# Fitting a minibinder to a bacterial phosphodiester glycosidase domain

The surface this binder covers is mostly loop, with a little helix, and mixes polar groups with aromatic and aliphatic side chains. It belongs to a bacterial phosphodiester glycosidase domain-containing protein. All structures and outcomes here are computed predictions, and real binding may differ.

Target sequence: MKSIVYFFLPLLLFFTLSSCKQEIKNEDRFVICQVNPEKESIRLYWKNKDHKILGSIARLKDEVESGHEELLFAMNGGMFEPDHTPKGLYIENFKILKPVDSLPGSGNFYLPPNGVLYITRNRKAGIVTTQQYRQNSLIRYATQSGPMLLMDGKINPLFQKDSKNLNIRNGVGILENGELIFAMSKKEISFYTFARLFKELGCRNALYLDGYVSRTYLPEKNWLQKDGDFGVIIGVTRAQQSLDK

Starting binder, 92 residues: DEAAIRRFAERIERRYGREVARLLRDLYRLGDPGGPSFEDIERRLRSLDDSDLQDLLQDMYDFMDRHYNPRVDELVRLAYREYEERRRRRRR

Co-folded model of the target and the binder:
Amino acid sequence: MKSIVYFFLPLLLFFTLSSCKQEIKNEDRFVICQVNPEKESIRLYWKNKDHKILGSIARLKDEVESGHEELLFAMNGGMFEPDHTPKGLYIENFKILKPVDSLPGSGNFYLPPNGVLYITRNRKAGIVTTQQYRQNSLIRYATQSGPMLLMDGKINPLFQKDSKNLNIRNGVGILENGELIFAMSKKEISFYTFARLFKELGCRNALYLDGYVSRTYLPEKNWLQKDGDFGVIIGVTRAQQSLDK
Amino acid sequence: DEAAIRRFAERIERRYGREVARLLRDLYRLGDPGGPSFEDIERRLRSLDDSDLQDLLQDMYDFMDRHYNPRVDELVRLAYREYEERRRRRRR
Repeated sequence: MKSIVYFFLPLLLFFTLSSCKQEIKNEDRFVICQVNPEKESIRLYWKNKDHKILGSIARLKDEVESGHEELLFAMNGGMFEPDHTPKGLYIENFKILKPVDSLPGSGNFYLPPNGVLYITRNRKAGIVTTQQYRQNSLIRYATQSGPMLLMDGKINPLFQKDSKNLNIRNGVGILENGELIFAMSKKEISFYTFARLFKELGCRNALYLDGYVSRTYLPEKNWLQKDGDFGVIIGVTRAQQSLDK
Repeated sequence: DEAAIRRFAERIERRYGREVARLLRDLYRLGDPGGPSFEDIERRLRSLDDSDLQDLLQDMYDFMDRHYNPRVDELVRLAYREYEERRRRRRR
């Protein structure tokens, strides 16, 4: 009886310490936010109620707060043209504001394959390649971006482990249970290293959002970037429940 | 734009050496008397190892995100064709 207790106790302690060290290691290199779209309010934003481009997380925060909500997380949410219109598919509140772009081209948006992040009326999320994407009336939000980082658990074959192509990177992955993982690197890293993060976190698919203008607002982890000059912004909000001044 | 392409060529030279950076300069002479042919450019791309070819593609795609340049676009297409050819030959 006593020897069995000692055996289980060291095993439990080792497991919990190993999991803690892994989590701390990732937080040293990345800003990470896991979102359950079924329980949390996740939206895509481009323009305010007056049809002016938001552009920055600070302006998104002001817009959200004017609507009596609190901004819990934000990240630039896809690539855009010089006039800040979204590149490729953009759906906001069931309205298709930009059609899907299935054409070849140059720039990271076209680094093959690109893909789509979508949220449905039923609060389900998906990340699929552009070729796999099927438009339907249930799609409430969508943003197209590229390249795909991870596809069916496999890193995009264009990425090399010893790559010299290093940038600050942001992206989104999806777990088997349908929850989203948003991540931004704190230092310049390769596509391969970034894709490997999503694979190690258990994501099935992952999509690159943008490397040149990456910003993340995540106050619960004391990461407070609010600047930027973007097109689409991803935001997670909640209703203001407390009026504490 | 010309400042952006100059800075890009300098970055390519630092990462891959002078011979790879010369690919960008030689594209502006493509078809000129004494300049390179498409075959010459393709041969030089074929001489890159897989890591350098794939990184060069990524660097050019990064550049094209912010600075459309028709000569870099031509090099992208030639380099991507070589990448696809290598992938097809490997078959798994």

The binder's fourth helix lies across target residues 105–112 and 157–167, also reaching the target's Phe191 and Tyr212. Its first and fifth helices touch the edges. Each candidate is made from, and compared with, the best design so far: the incumbent.

## The polar face of helix 4

What does S51T+Q58R+D62S+Y80N do?

Result: The candidate ranks far worse and cannot be placed reliably. It replaces the binder's Asp62, which hydrogen-bonds to the target's Asn108, Asn165 and Asn167, and Gln58, which lies against target Phe191. Serine may be too short and arginine too bulky, but the four edits cannot be separated.

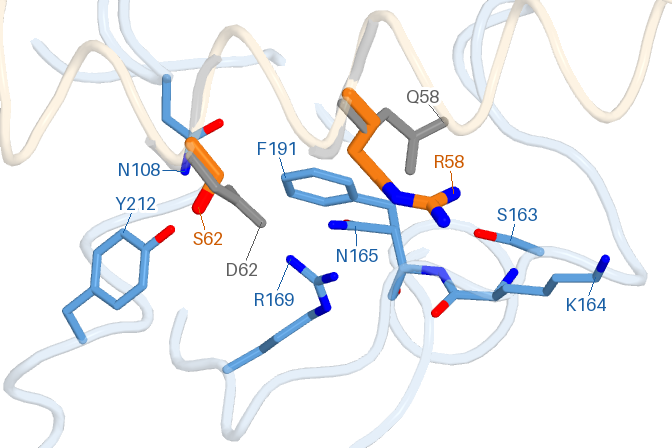
Q58R and D62S, laid onto the earlier pose near target Asn108, Asn165 and Phe191, with old side chains gray, new ones orange and target residues blue. Each close-up shows one of several predicted models, with close polar atoms joined by dashes; some don't hold up in repeat predictions, and the text doesn't count them.

How does Q54E+D55E+D62E+R66K fare?

Result: Predicted binding is much weaker, with no dependable pose. In the incumbent, Gln54 hydrogen-bonds to the target backbone at Pro157 and Leu158, Asp55 bonds to target Ser163, and Arg66 rests on target Tyr212. Even conservative edits could upset this geometry: glutamate lacks glutamine's donor group and reaches farther than aspartate.

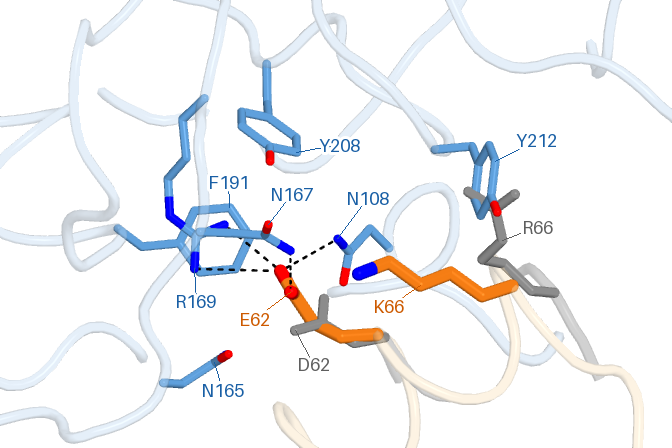
D62E and R66K beside target Asn108, Asn165, Asn167 and Tyr212.

What about Q58N alone?

Result: The modelled interface deteriorates sharply, leaving the binder's position uncertain. Gln58 bonds to the backbone of target Leu158 while touching target Asn165 and Phe191. Asparagine is probably too short to keep that bond and too polar to compensate against the aromatic ring.

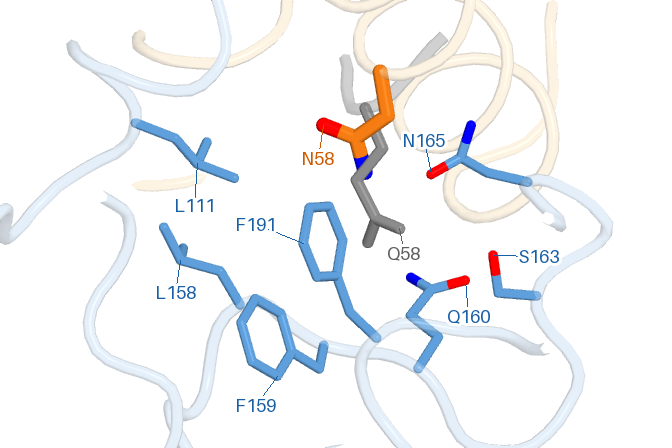
Q58N near target Leu158, Asn165 and Phe191.

What happens with D55Q+M64R?

Result: This pair ranks much worse, and no trustworthy pose emerges. The binder gives up Asp55, which bonds to target Ser163 and the Lys164 backbone, and Met64, which leans on target Ser106. Either longer polar replacement might fit poorly.

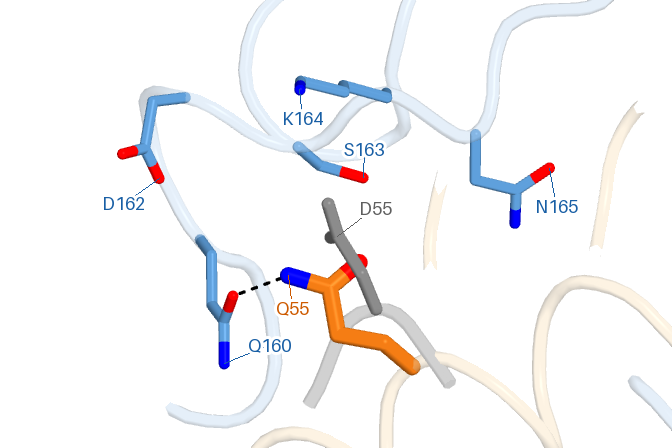
D55Q beside target Ser163 and Lys164.

## Around the target's Ser106 and Asn108

Where does M64F+Y80V lead?

Result: Predicted binding is greatly reduced. Met64 touches target Ser106 and Tyr80 covers target Pro112, but neither replacement holds a steady contact. Valine probably cannot supply the flat surface that a ring offers proline. Contacts also shift elsewhere, with binder Gln54 losing its bond to target Pro157.

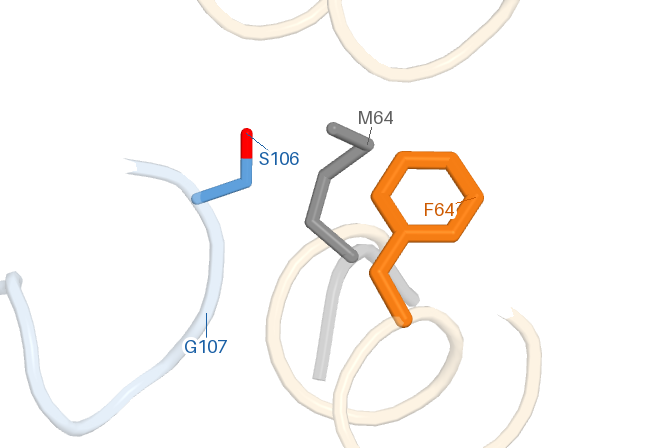
M64F near target Ser106 and Gly107.

What is the effect of D65S?

Result: The modelled interface improves, and this candidate becomes the incumbent. Asp65 sits against target Gly107, Asn108 and Tyr212, whereas Ser65 keeps only the hydrogen bond to the Asn108 backbone. A small neutral hydroxyl may provide the useful bond without the cost of partly burying a charge.

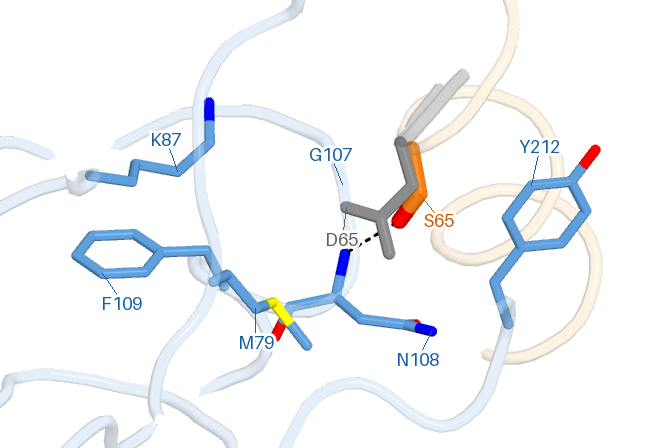
D65S beside target Gly107, Asn108 and Tyr212.

## The edges and center of the helical face

How does the binder respond to D50E+L57A?

Result: It ranks far worse and has no reliable placement. Binder Asp50 only grazes target Gln160, as Leu57 does target Leu158, so the contacts explain little. Losing leucine might loosen the binder's own core.

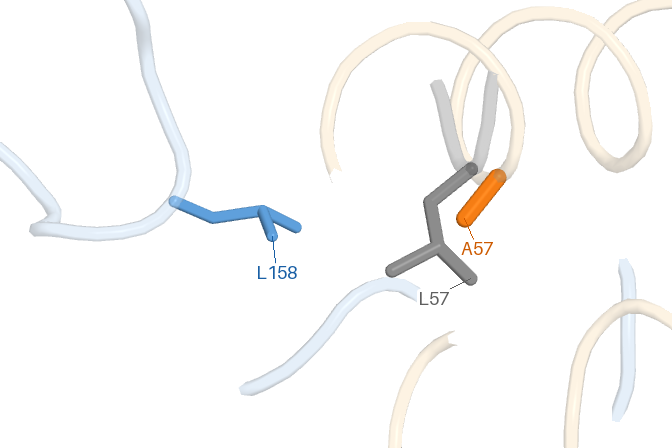
L57A, laid onto the earlier pose near target Leu158.

What comes of R15Y+D59E+Y61D+S65F?

Result: Predicted binding is far weaker, and the pose is unresolved. Binder Tyr61 spreads over target Ser106, Gly107, Tyr110 and Leu111, a patch that a short, charged aspartate should suit badly. Phenylalanine may also crowd position 65, while the edits at 15 and 59 alter partners of target Lys164 and Asn165. No single cause is isolated.

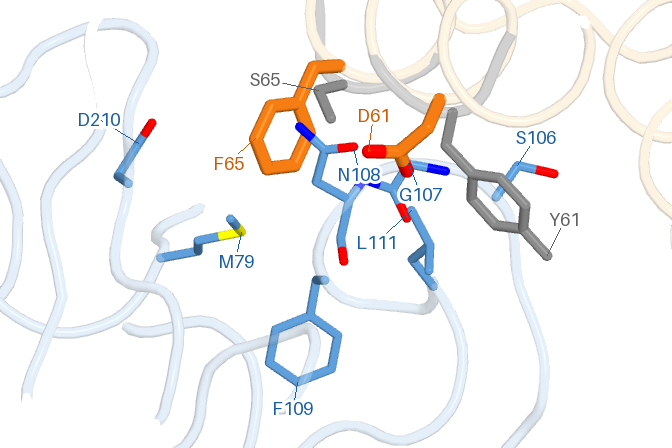
Y61D and S65F, laid onto the earlier pose near target Gly107, Asn108 and Leu111.

And Q58M+M64I+S65V+R87K?

Result: The modelled interface deteriorates greatly. Met58 trades glutamine's backbone bond for contact with target Leu111 and Leu158, still touching Phe191. Meanwhile, binder positions 64, 65 and 87 lose their hold on target Ser106, Asn108 and Pro157, respectively. Those losses could mask any benefit from methionine.

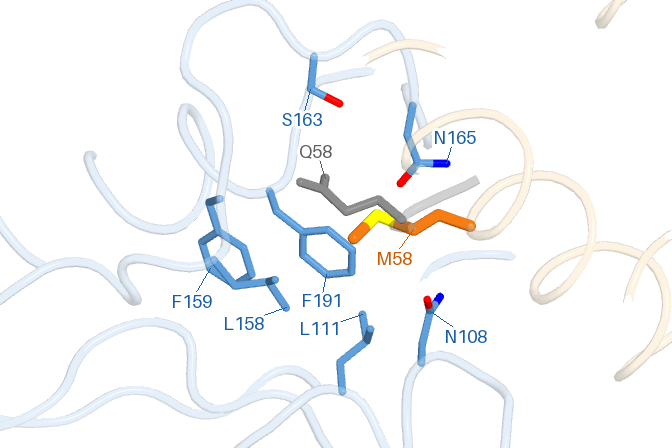
Q58M among target Leu111, Leu158, Asn165 and Phe191.

What does V72N do by itself?

Result: The candidate ranks much worse, without a credible pose. Val72, in the binder's fifth helix, has no stable contact with the target, so the interface offers no explanation.

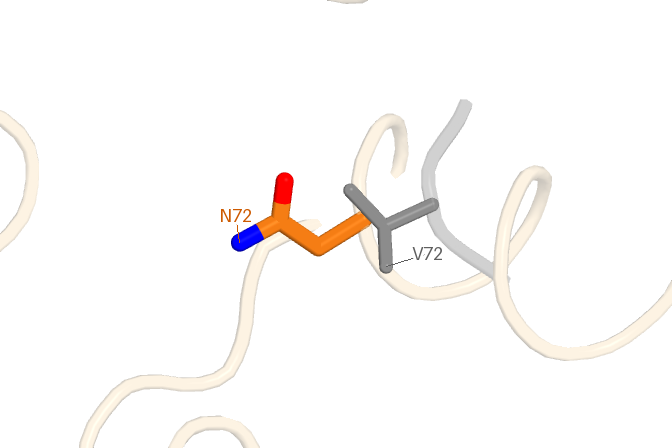
V72N, with no target residue close enough to be drawn.

How does Q58V+Y61F compare?

Result: Predicted binding is stronger, and both edits are carried forward. Val58 gives up the bond to target Leu158 but stays against target Asn165 and Phe191. Phe61 still covers target Gly107, Tyr110 and Leu111. Although several hydrogen bonds disappear, a more hydrophobic center plausibly suits these neighbors. The credit belongs to the pair.

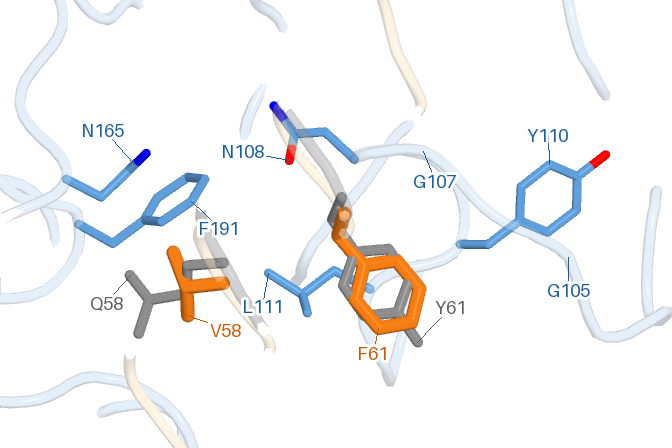
Q58V and Y61F among target Tyr110, Leu111, Asn165 and Phe191.

## The loop around the target's Asp162

What follows from D55N+V76A?

Result: The design ranks better and takes over as incumbent. Asn55 leaves aspartate's partners, target Ser163 and Lys164, to touch Gln160 and bond to Asp162. An amide can donate a hydrogen bond to that carboxylate, which aspartate would tend to repel. Binder Ser51 also gains a bond to Asp162, and Tyr16 engages Lys164, though bonds to target Asn165 are lost. Position 76 has no steady contact before or after, but an indirect contribution remains possible.

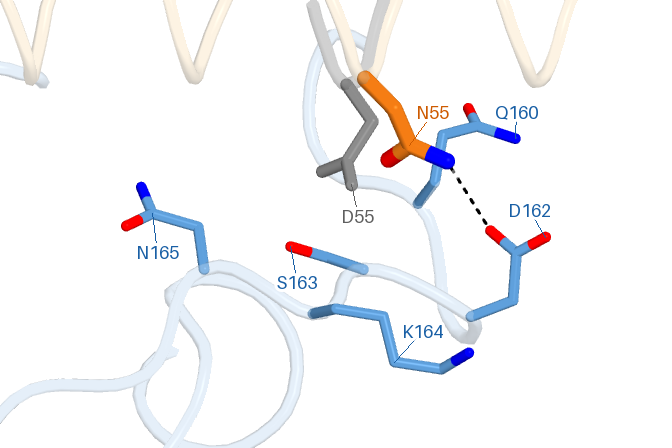
D55N beside target Gln160, Asp162 and Lys164.

What happens with R15E+N55T?

Result: Predicted binding is sharply reduced. Glu15 keeps arginine's contacts with target Lys164, but Thr55 only brushes target Gln160 and loses the Asp162 bond. The new contacts from binder Ser51 and Tyr16 vanish too. Threonine may be too short, or the added negative charge may unsettle this loop.

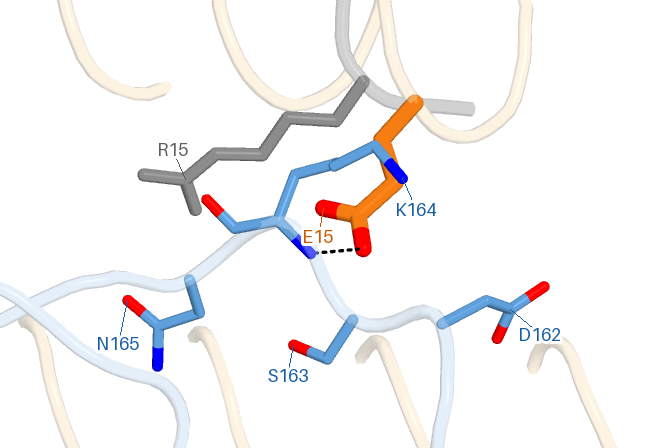
R15E near target Asp162, Lys164 and Asn165.

## Across the interface, from the target's Tyr110 to Asn165

Does the reversion F61Y matter?

Result: Predicted binding is essentially unchanged, so Phe61 stays. Both rings cover target Gly107, Tyr110 and Leu111, and the hydroxyl appears dispensable. This hints that Val58 drove the earlier paired gain, although the background has since changed.

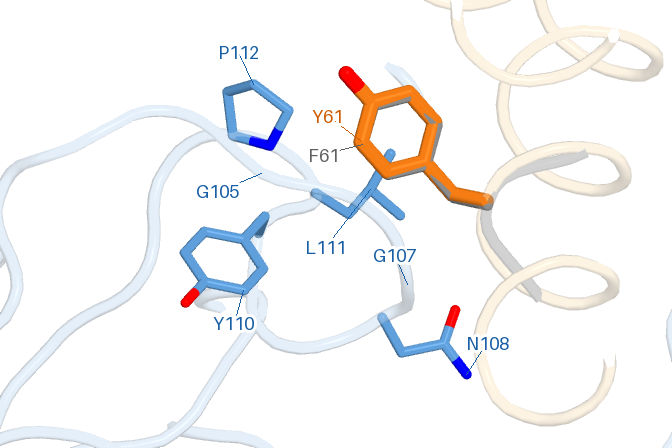
F61Y against target Gly107, Tyr110 and Leu111.

How does Q54K+D59E perform?

Result: It ranks about level with the incumbent, which is retained. Lys54 keeps glutamine's bond to the target's Pro157 backbone and lies along Pro157, Leu158 and Gln160, but drops the bond to Leu158. Glu59 hydrogen-bonds to target Asn165, which Asp59 merely touches. Binder Val58 loses contact with target Leu111, so gains and losses may cancel.

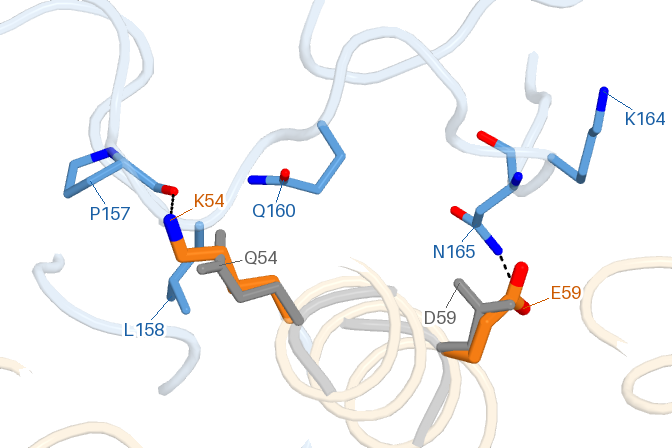
Q54K and D59E near target Pro157, Leu158, Gln160 and Asn165.

And what of Q54K+D59E+M64A+V72N?

Result: The modelled interface improves, and all four edits are kept. Lys54 and Glu59 make the same contacts as in the previous candidate. Ala64 touches target Ser106 as methionine did, and Asn72 now skims that residue. Binder Phe61 gains contact with Ser106 and a backbone bond to target Gly107, perhaps because alanine lets the loop settle closer.

Since Q54K+D59E is neutral alone, the gain seems to need one or both added edits. V72N ranked far worse in an earlier background, so its effect may depend on its neighbors.

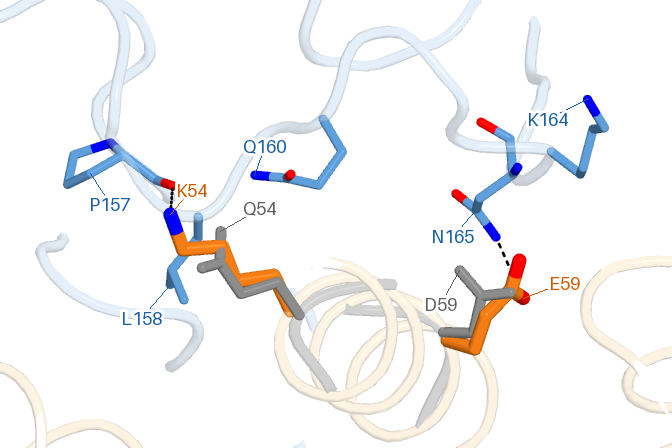
Q54K and D59E in the four-edit candidate, beside target Pro157, Gln160 and Asn165.

## The assembled interface

This last candidate is the overall best. It carries Q54K+D55N+Q58V+D59E+Y61F+M64A+D65S+V72N+V76A, ranks far better than the start and has a confidently predicted interface.

Final binder: DEAAIRRFAERIERRYGREVARLLRDLYRLGDPGGPSFEDIERRLRSLDDSDLKNLLVEMFDFASRHYNPRNDELARLAYREYEERRRRRRR

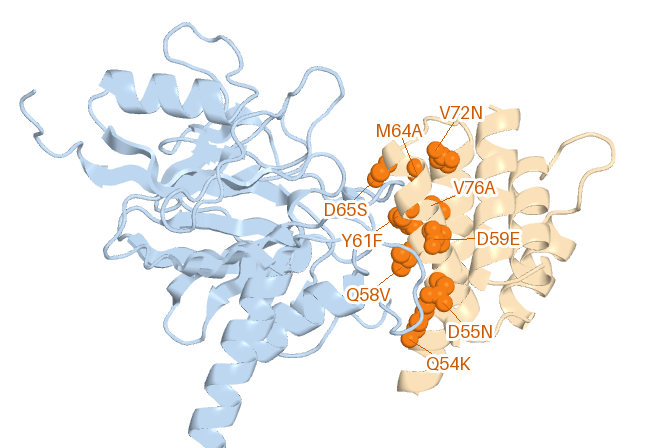
The final complex, with the target pale blue, the binder pale orange and side chains that differ from the start as orange spheres.

## What this target wants

The predictions favor a compact hydrophobic center on the binder's fourth helix: valine at 58 against target Phe191, and phenylalanine or tyrosine at 61 over target Tyr110 and Leu111. Beside it, they favor small residues facing the target's Ser106 and Asn108, most clearly serine at 65 and more tentatively alanine at 64.

Polar groups surround that center. Binder Ser51 and Asn55 bond to target Asp162, and Asp62 bonds to target Asn108 and Asn165. Position 54 bonds to the target's Pro157 backbone as glutamine or lysine, and position 59 meets target Asn165 with either acid. At the rim, the best design keeps Arg15 and Tyr16 at target Lys164, Arg66 at Tyr212, Asp73 at Ser106, Tyr80 on Pro112 and Tyr83 on Leu158.

The clearest things to avoid are asparagine at 58 and aspartate at 65. Replacing Asp62 or Tyr80, removing the ring at 61, or putting bulky residues at 64 or 65 also looks risky, though that evidence comes only from combined edits. Even positions with little target contact, such as 57 and 72, call for care.